Engineer: The target is a bacterial winged helix-turn-helix domain-containing protein, with this sequence: MQEKIGMTAGSIYNYLSAKGENTTTTLRKDLELDDPGLVTLGIGWLAREGKVQIRTKGKTTYVSLVQGH

The starting antibody Fv is: VH: EVQLVESGGGLVQPGGSLRLSCAASGYTLLGLPVHWVRQAPGKGLEWVARVQTYTLQTSYNQKFKGRFTLSVDNSKNTAYLQMNSLRAEDTAVYYCARRGSDWWGQGTLVTVSS VL: DIQMTQSPSSLSASVGDRVTITCRSSQSNPNFLFNNYVHWYQQKPGKAPKLLIYTNDELESGVPSRFSGSGSGTDFTLTISSLQPEDFATYFCSQSHNGLTTFGQGTKVEIK

The predicted pose of the binder on its target:
């Protein structure tokens, strides 16, 4: 499980690096992982490492890379 | 303006083959998931196949094992569903849908009948 | 191998009624998060399905706020808080697991 979370975190990082800030909904749709819940865990992994910023507007959650990572 | 347009449906005899096309416009298919879903007349929705482009994985409903193949031609921005060994129960409207199934084409009718 | 069972198969209601459609997944614990992710679609006669709700409760852009989704574990609901004439349609749920997608059998909503 930890390996899947780490790999998902890497995929999210690469996605955000290529596409910029995006919503968790778009991440789930575009990545279409076997377990959509891995997106949330991968974001948590990146947040623990200080690599992403998370902000909300209403029910929408946005994720972006922290500058300097 | 995102559009998905299915084509290639028609009347075919049992045991025959058809290739359906899903032409995309307003976005690039490359790098994004594509699904095929069918609906027999008066019946519910049945998932057929998808390609997950970030993992390069194709998944199929096992009900159709070996008979249906999904492919993509990047130069034409088009996805295909090759259907072989068709049976009467394959009669349906076939839809393509993009990632998250948030946009669907209009469907193309496949009729398998003697 | 997930099966999605919708209830009811059909219903009739008046404009303004609160309508609830349920969907039950055969998978009680499909992944590490102990969550199932269910999507809801509306289909009108002769038309392609339209996504209403993504991942249990996320309303798609342009979908009226009278539509809402809820649920966790194996039981999920689509609610229309005040039924409108344009809501006459068939509604489907779906779930994806291990790259495979399964649809519920559908619920036909008829307006009296």
């Amino acid at each position: 499980m930890q390996e899947k979370i780490g790999m998902t975190a890497g995929s999210i990082y690469n996605y955000l690096s290529a596409k910029g800030e995006n919503t968790t909904t778009t991440l789930r749709k575009d990545l279409e992982l076997d377990d959509p819940g891995l997106v949330t865990l991968g974001i948590g992994w990146l947040a623990r490492e200080g690599k992403v910023q998370i902000r909300t507007k209403g029910k929408t959650t946005y994720v972006s890379l922290v500058q300097g990572h | 303006e995102v559009q998905l347009v299915e084509s290639g449906g028609g009347l075919v005899q049992p045991g025959g083959s058809l290739r359906l096309s899903c032409a995309a416009s307003g976005y690039t298919l490359l790098g994004l998931p594509v699904h095929w879903v069918r609906q027999a007349p008066g019946k519910g929705l049945e998932w057929v196949a998808r390609v997950q482009t970030y993992t390069l994985q194709t998944s199929y409903n096992q009900k159709f094992k070996g008979r249906f193949t999904l492919s993509v031609d990047n130069s034409k921005n088009t996805a295909y569903l090759q259907m072989n060994s068709l049976r009467a129960e394959d009669t349906a409207v076939y839809y393509c849908a993009r990632r998250g199934s948030d946009w669907w084409g209009q469907g193309t009718l496949v009729t398998v009948s003697s | 191998d997930i099966q999605m069972t919708q209830s009811p198969s059909s219903l009739s209601a008046s404009v303004g009624d609160r309508v609830t459609i349920t969907c039950r997944s055969s998978q009680s614990n499909p992944n590490f998060l102990f969550n199932n992710y269910v999507h809801w679609y509306q289909q009108k006669p002769g038309k392609a399905p339209k996504l209403l709700i993504y991942t249990n409760d996320e309303l798609e852009s342009g979908v009226p706020s009278r539509f809402s989704g809820s649920g966790s574990g194996t039981d999920f609901t689509l609610t229309i808080s005040s039924l409108q004439p344009e809501d006459f349609a068939t509604y489907f749920c779906s779930q994806s697991h291990n790259g495979l997608t399964t649809f519920g059998q559908g619920t036909k909503v008829e307006i009296k």

Analyst: Every structure and outcome here is a computed prediction, untested by experiment.

Engineer: Numbering each chain sequentially, what happens in the first round, with VH arginine 50 to asparagine and VH arginine 99 to aspartate?

Analyst: The pair is expected to reduce affinity, so the starting design remains our reference. There, VH Arg50 forms salt bridges with target Glu32 and Asp34, and VH Arg99 with target Asp30. The variant cannot be placed reliably, but losing two positive charges and adding a negative one probably suits this acidic patch poorly.

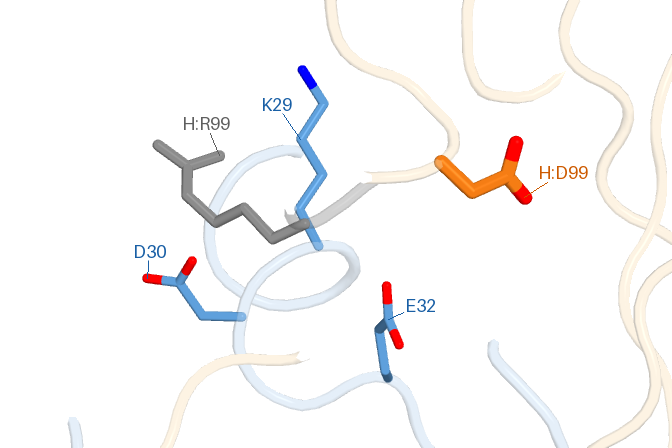
VH arginine 99 (gray) to aspartate (orange) is overlaid on the reference pose, with target Lys29, Asp30 and Glu32 in blue. These views use one predicted model apiece and draw its polar contacts as dashes; only those that persist from model to model count as bonds in the text.

Engineer: What about VH proline 33 to alanine?

Analyst: It is predicted to be harmless, without displacing the reference. Proline rests against target Asp30 and Glu32, while alanine keeps only Glu32, suggesting that this Asp30 contact is dispensable.

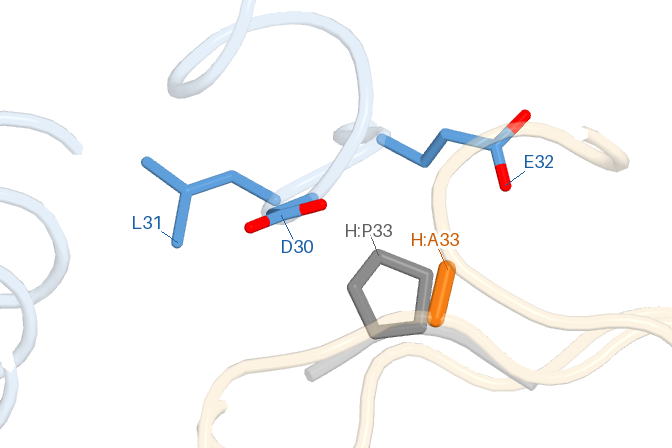
VH proline 33 to alanine appears in the new pose with target Asp30, Leu31 and Glu32.

Engineer: And VL glycine 99 to threonine?

Analyst: Expected affinity hardly changes. The pose shifts, but either residue at this CDR-L3 position only grazes target Asp34.

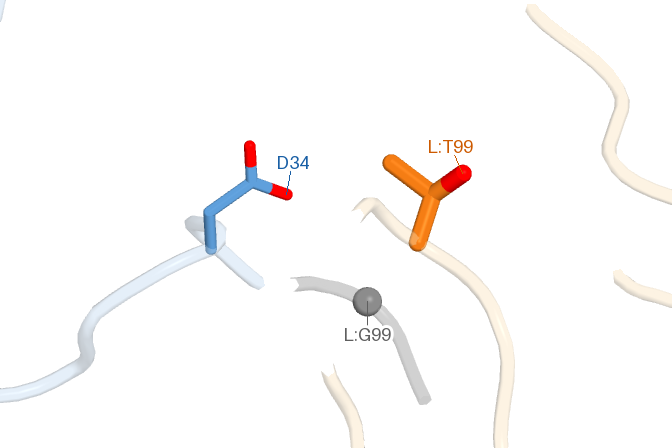
VL glycine 99 to threonine is shown with target Asp34.

Engineer: How does VL tyrosine 37 to threonine fare?

Analyst: By the model, it is about as likely to bind. The CDR-L1 tyrosine lies against target Pro36; the variant's pose is too uncertain to say what threonine does.

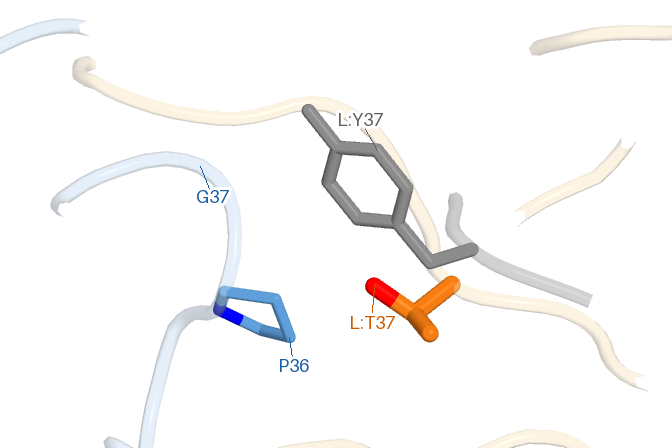
VL tyrosine 37 to threonine is overlaid on the reference pose near target Pro36 and Gly37.

Engineer: What comes of VL tyrosine 54 to asparagine?

Analyst: Predicted affinity stays similar. This framework tyrosine touches target Thr25 and Lys29 and hydrogen-bonds to the latter's backbone. Asparagine also hydrogen-bonds to Lys29, in a different pose, which may compensate.

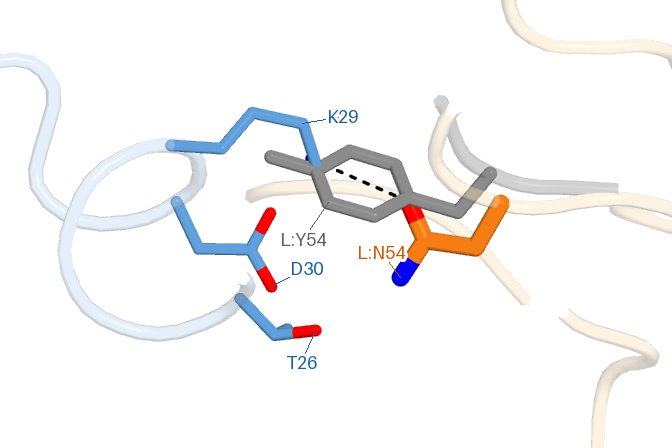
VL tyrosine 54 to asparagine appears in the new pose with target Thr26, Lys29 and Asp30.

Engineer: And VL phenylalanine 32 to isoleucine with VL leucine 33 to glutamine?

Analyst: Together they are predicted to be harmless. In the reference, VL Phe32 contacts target Met1 and Leu41, and VL Leu33 contacts target Gly37. Without a dependable new pose, the tolerance goes unexplained.

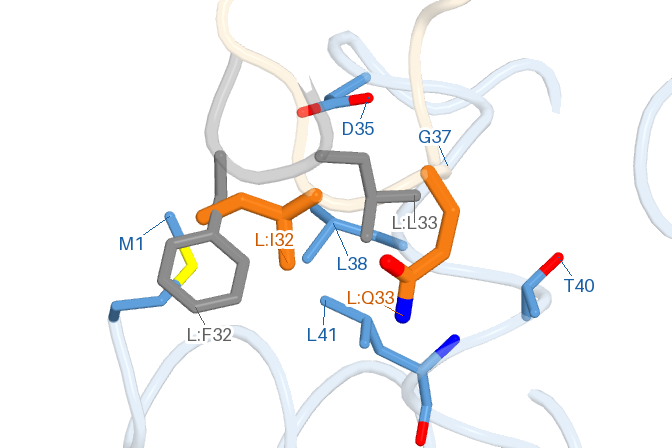
VL phenylalanine 32 to isoleucine and leucine 33 to glutamine are overlaid on the reference pose near target Met1, Gly37 and Leu41.

Engineer: What about VH histidine 35 to serine with VH arginine 99 to glutamate?

Analyst: That design is less likely to bind, by the model. It removes the histidine that hydrogen-bonds to target Glu32 and the arginine that pairs with target Asp30. Repulsion between acids is plausible, as in the first round, but the pose is uncertain and neither replacement is isolated.

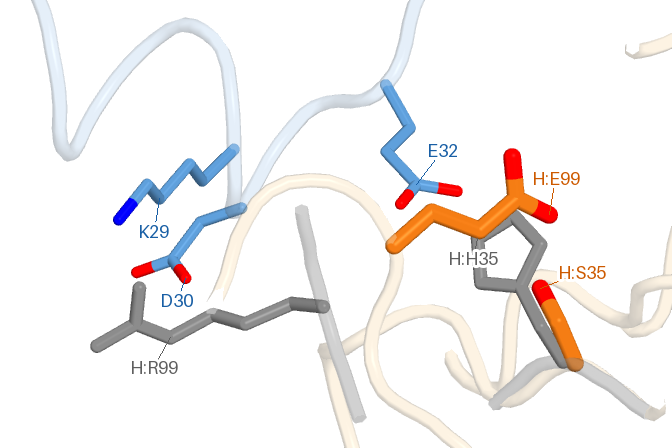
VH histidine 35 to serine and arginine 99 to glutamate are overlaid on the reference pose near target Lys29, Asp30 and Glu32.

Engineer: What does VL leucine 33 to methionine do?

Analyst: It leaves expected affinity about level. The contact moves from target Gly37 to Leu41. Meanwhile, target Lys29 gains a hydrogen bond to the VH Gly100 backbone and loses its packing with VH Arg99.

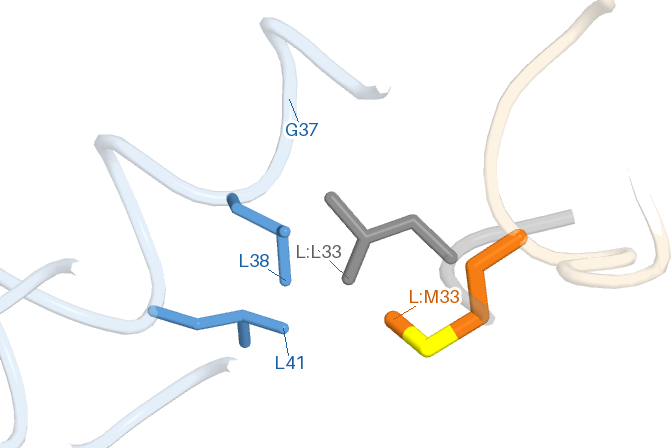
VL leucine 33 to methionine is shown with target Gly37, Leu38 and Leu41.

Engineer: And VL leucine 33 to alanine?

Analyst: This too is predicted to be harmless. No reliable pose emerges, but tolerance of so small a residue suggests that leucine's contact with target Gly37 contributes little.

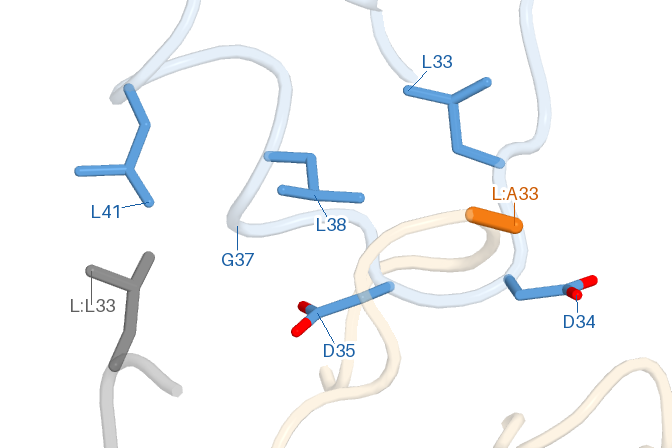
VL leucine 33 to alanine is overlaid on the reference pose near target Asp35, Gly37 and Leu41.

Engineer: How about VH proline 33 to phenylalanine?

Analyst: It is expected to enhance affinity greatly and becomes the reference. Proline touches target Asp30 and Glu32, whereas phenylalanine keeps Glu32. Alanine does that too, so the benefit may come from the larger ring resettling CDR-H1: VH Leu32 now touches target Lys19, and the VH Leu30 backbone hydrogen-bonds to it. VL Tyr37 also gains target Asp35, although VH Arg50 loses its bond to the target Glu32 backbone and VH Arg99 stops packing against target Lys29.

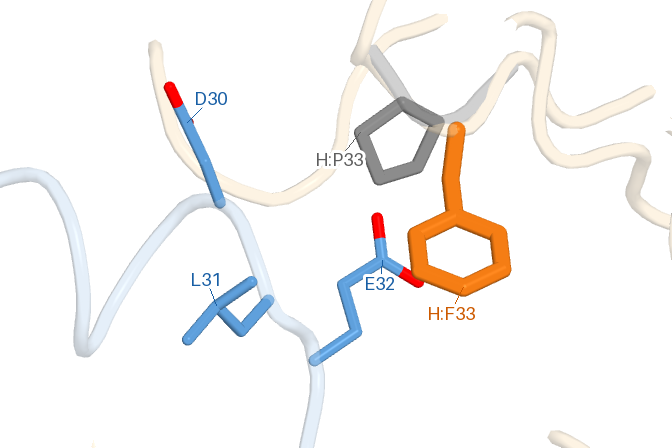
VH proline 33 to phenylalanine appears in the new pose with target Asp30, Leu31 and Glu32.

Engineer: On that reference, what about VH tyrosine 27 to aspartate with VL tyrosine 37 to lysine?

Analyst: Predicted affinity is much the same. VH position 27 loses only a glancing contact with target Lys19. VL Lys37 still touches target Asp35, but lacks tyrosine's hydrogen bond to it and its contact with target Pro36.

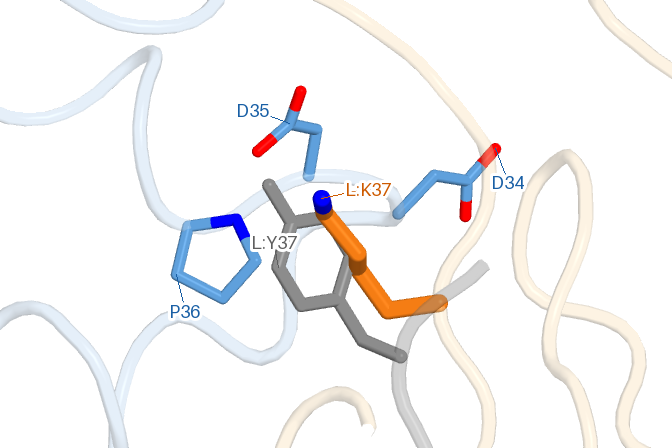
VL tyrosine 37 to lysine is shown with target Asp34, Asp35 and Pro36.

Engineer: And VL phenylalanine 32 to lysine with VL tyrosine 37 to asparagine?

Analyst: The model finds binding about equally likely. VL Lys32 gives up hydrophobic contacts with target Met1, Leu38 and Leu41 and merely brushes Asp35. VL Asn37 trades target Asp35 and Pro36 for Asp34, bonding to its backbone. That and a new hydrogen bond between the VL Phe34 backbone and target Asp35 may offset the losses.

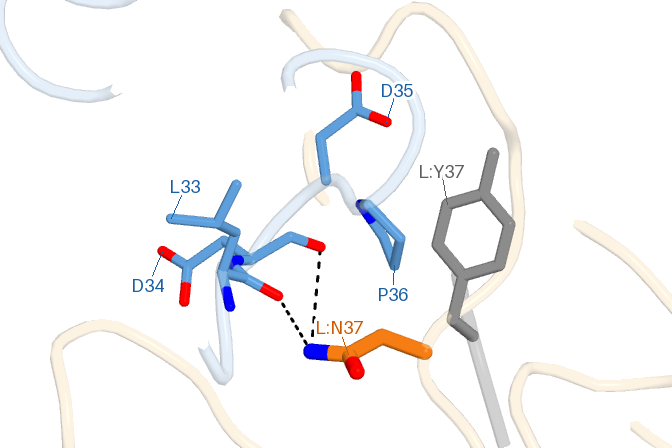
VL tyrosine 37 to asparagine is shown with target Leu33, Asp34, Asp35 and Pro36.

Engineer: What follows from VL asparagine 31 to threonine?

Analyst: The replacement is predicted to be harmless. Asparagine only skims target Asp34 and threonine makes no lasting contact, so little seems at stake.

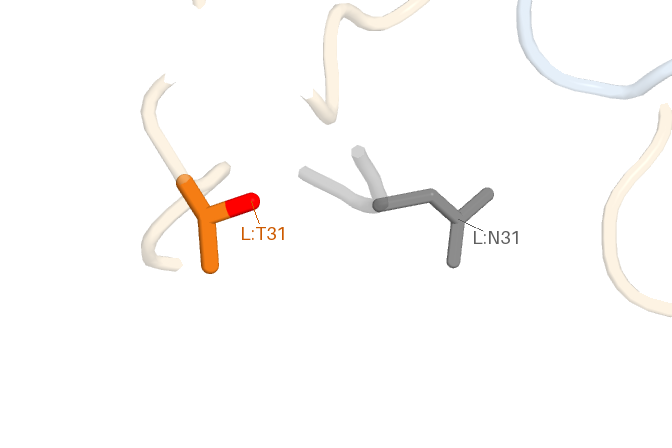
VL asparagine 31 to threonine appears in the new pose, with no target residue near enough to draw.

Engineer: And VL leucine 33 to phenylalanine with VL asparagine 98 to aspartate?

Analyst: The pair is predicted to be helpful, and both enter the reference. The contacts do not explain why. VL Leu33 lies against target Asp35 and bonds to it through its own backbone, while phenylalanine scarcely reaches it. In CDR-L3, VL Asp98 keeps asparagine's backbone hydrogen bond to target Asp34 but brings like charges together. Neither replacement can take the credit alone.

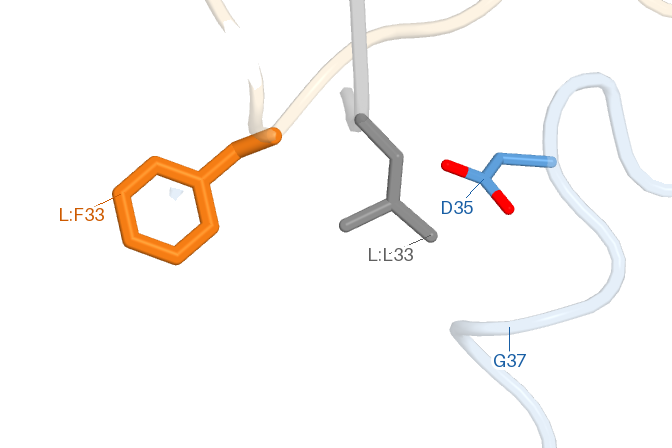
VL leucine 33 to phenylalanine is shown with target Asp35 and Gly37.

Engineer: What about VH leucine 30 to methionine with VH histidine 35 to valine?

Analyst: They are expected to reduce affinity sharply, so the reference stands. VH Leu30 touches target Ala18 and bonds through its backbone to target Lys19, while VH His35 hydrogen-bonds to target Glu32. Neither new residue holds a steady contact. Valine's side chain cannot donate a hydrogen bond, which may matter, but the two effects are not separated.

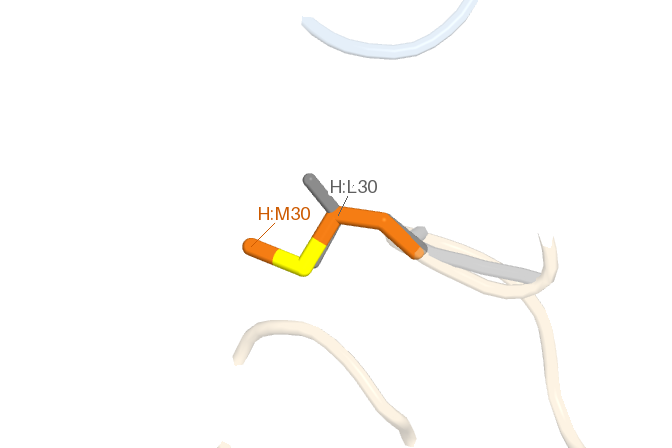
VH leucine 30 to methionine appears in the new pose, with no target residue near enough to draw.

Engineer: And VH leucine 29 to glutamine with VH glycine 100 to leucine?

Analyst: By the model, this variant is far less likely to bind. The two positions lose faint contacts with target Lys19 and Lys29, respectively. Perhaps more importantly, the VH Thr28 and Leu30 backbones lose their hydrogen bonds to target Lys19. Either a polar residue in CDR-H1 or added bulk in CDR-H3 could be reshaping the loops.

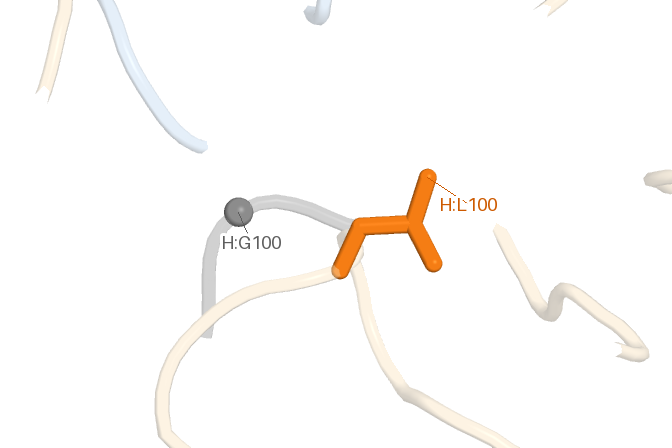
VH glycine 100 to leucine is shown, with no target residue near enough to draw.

Engineer: Which design is best overall?

Analyst: The one carrying VH Phe33, VL Phe33 and VL Asp98. It is predicted to be far more likely to bind than the start, with moderate confidence in its interface: VH: EVQLVESGGGLVQPGGSLRLSCAASGYTLLGLFVHWVRQAPGKGLEWVARVQTYTLQTSYNQKFKGRFTLSVDNSKNTAYLQMNSLRAEDTAVYYCARRGSDWWGQGTLVTVSS VL: DIQMTQSPSSLSASVGDRVTITCRSSQSNPNFFFNNYVHWYQQKPGKAPKLLIYTNDELESGVPSRFSGSGSGTDFTLTISSLQPEDFATYFCSQSHDGLTTFGQGTKVEIK

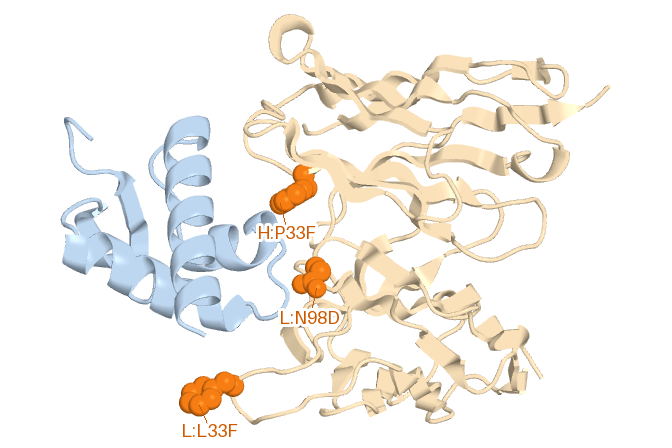
The final complex has the target in pale blue, the binder in pale orange and the replaced side chains as orange spheres.

Engineer: What does this target want from a binder?

Analyst: The predictions favor positive charges and hydrogen-bond donors facing its acidic stretch: VH His35, Arg50 and Arg99 at target Glu32, and VH Arg98 at target Asp30. The clearest single preference is for the aromatic VH Phe33 against target Leu31 and Glu32, with CDR-H1 backbone bonds to target Lys19 and VH Leu30 and Leu32 packing nearby.

VL Glu60 pairs with target Lys29, while VL positions 31, 32, 33, 37, 54 and 99 tolerate the replacements tried. VL Phe33 and Asp98 are supported only as a pair. The predictions favor avoiding acids at VH 99, loss of VH His35 or Arg50, and disturbance of VH Leu29, Leu30 or Gly100, though each of those warnings rests on paired replacements.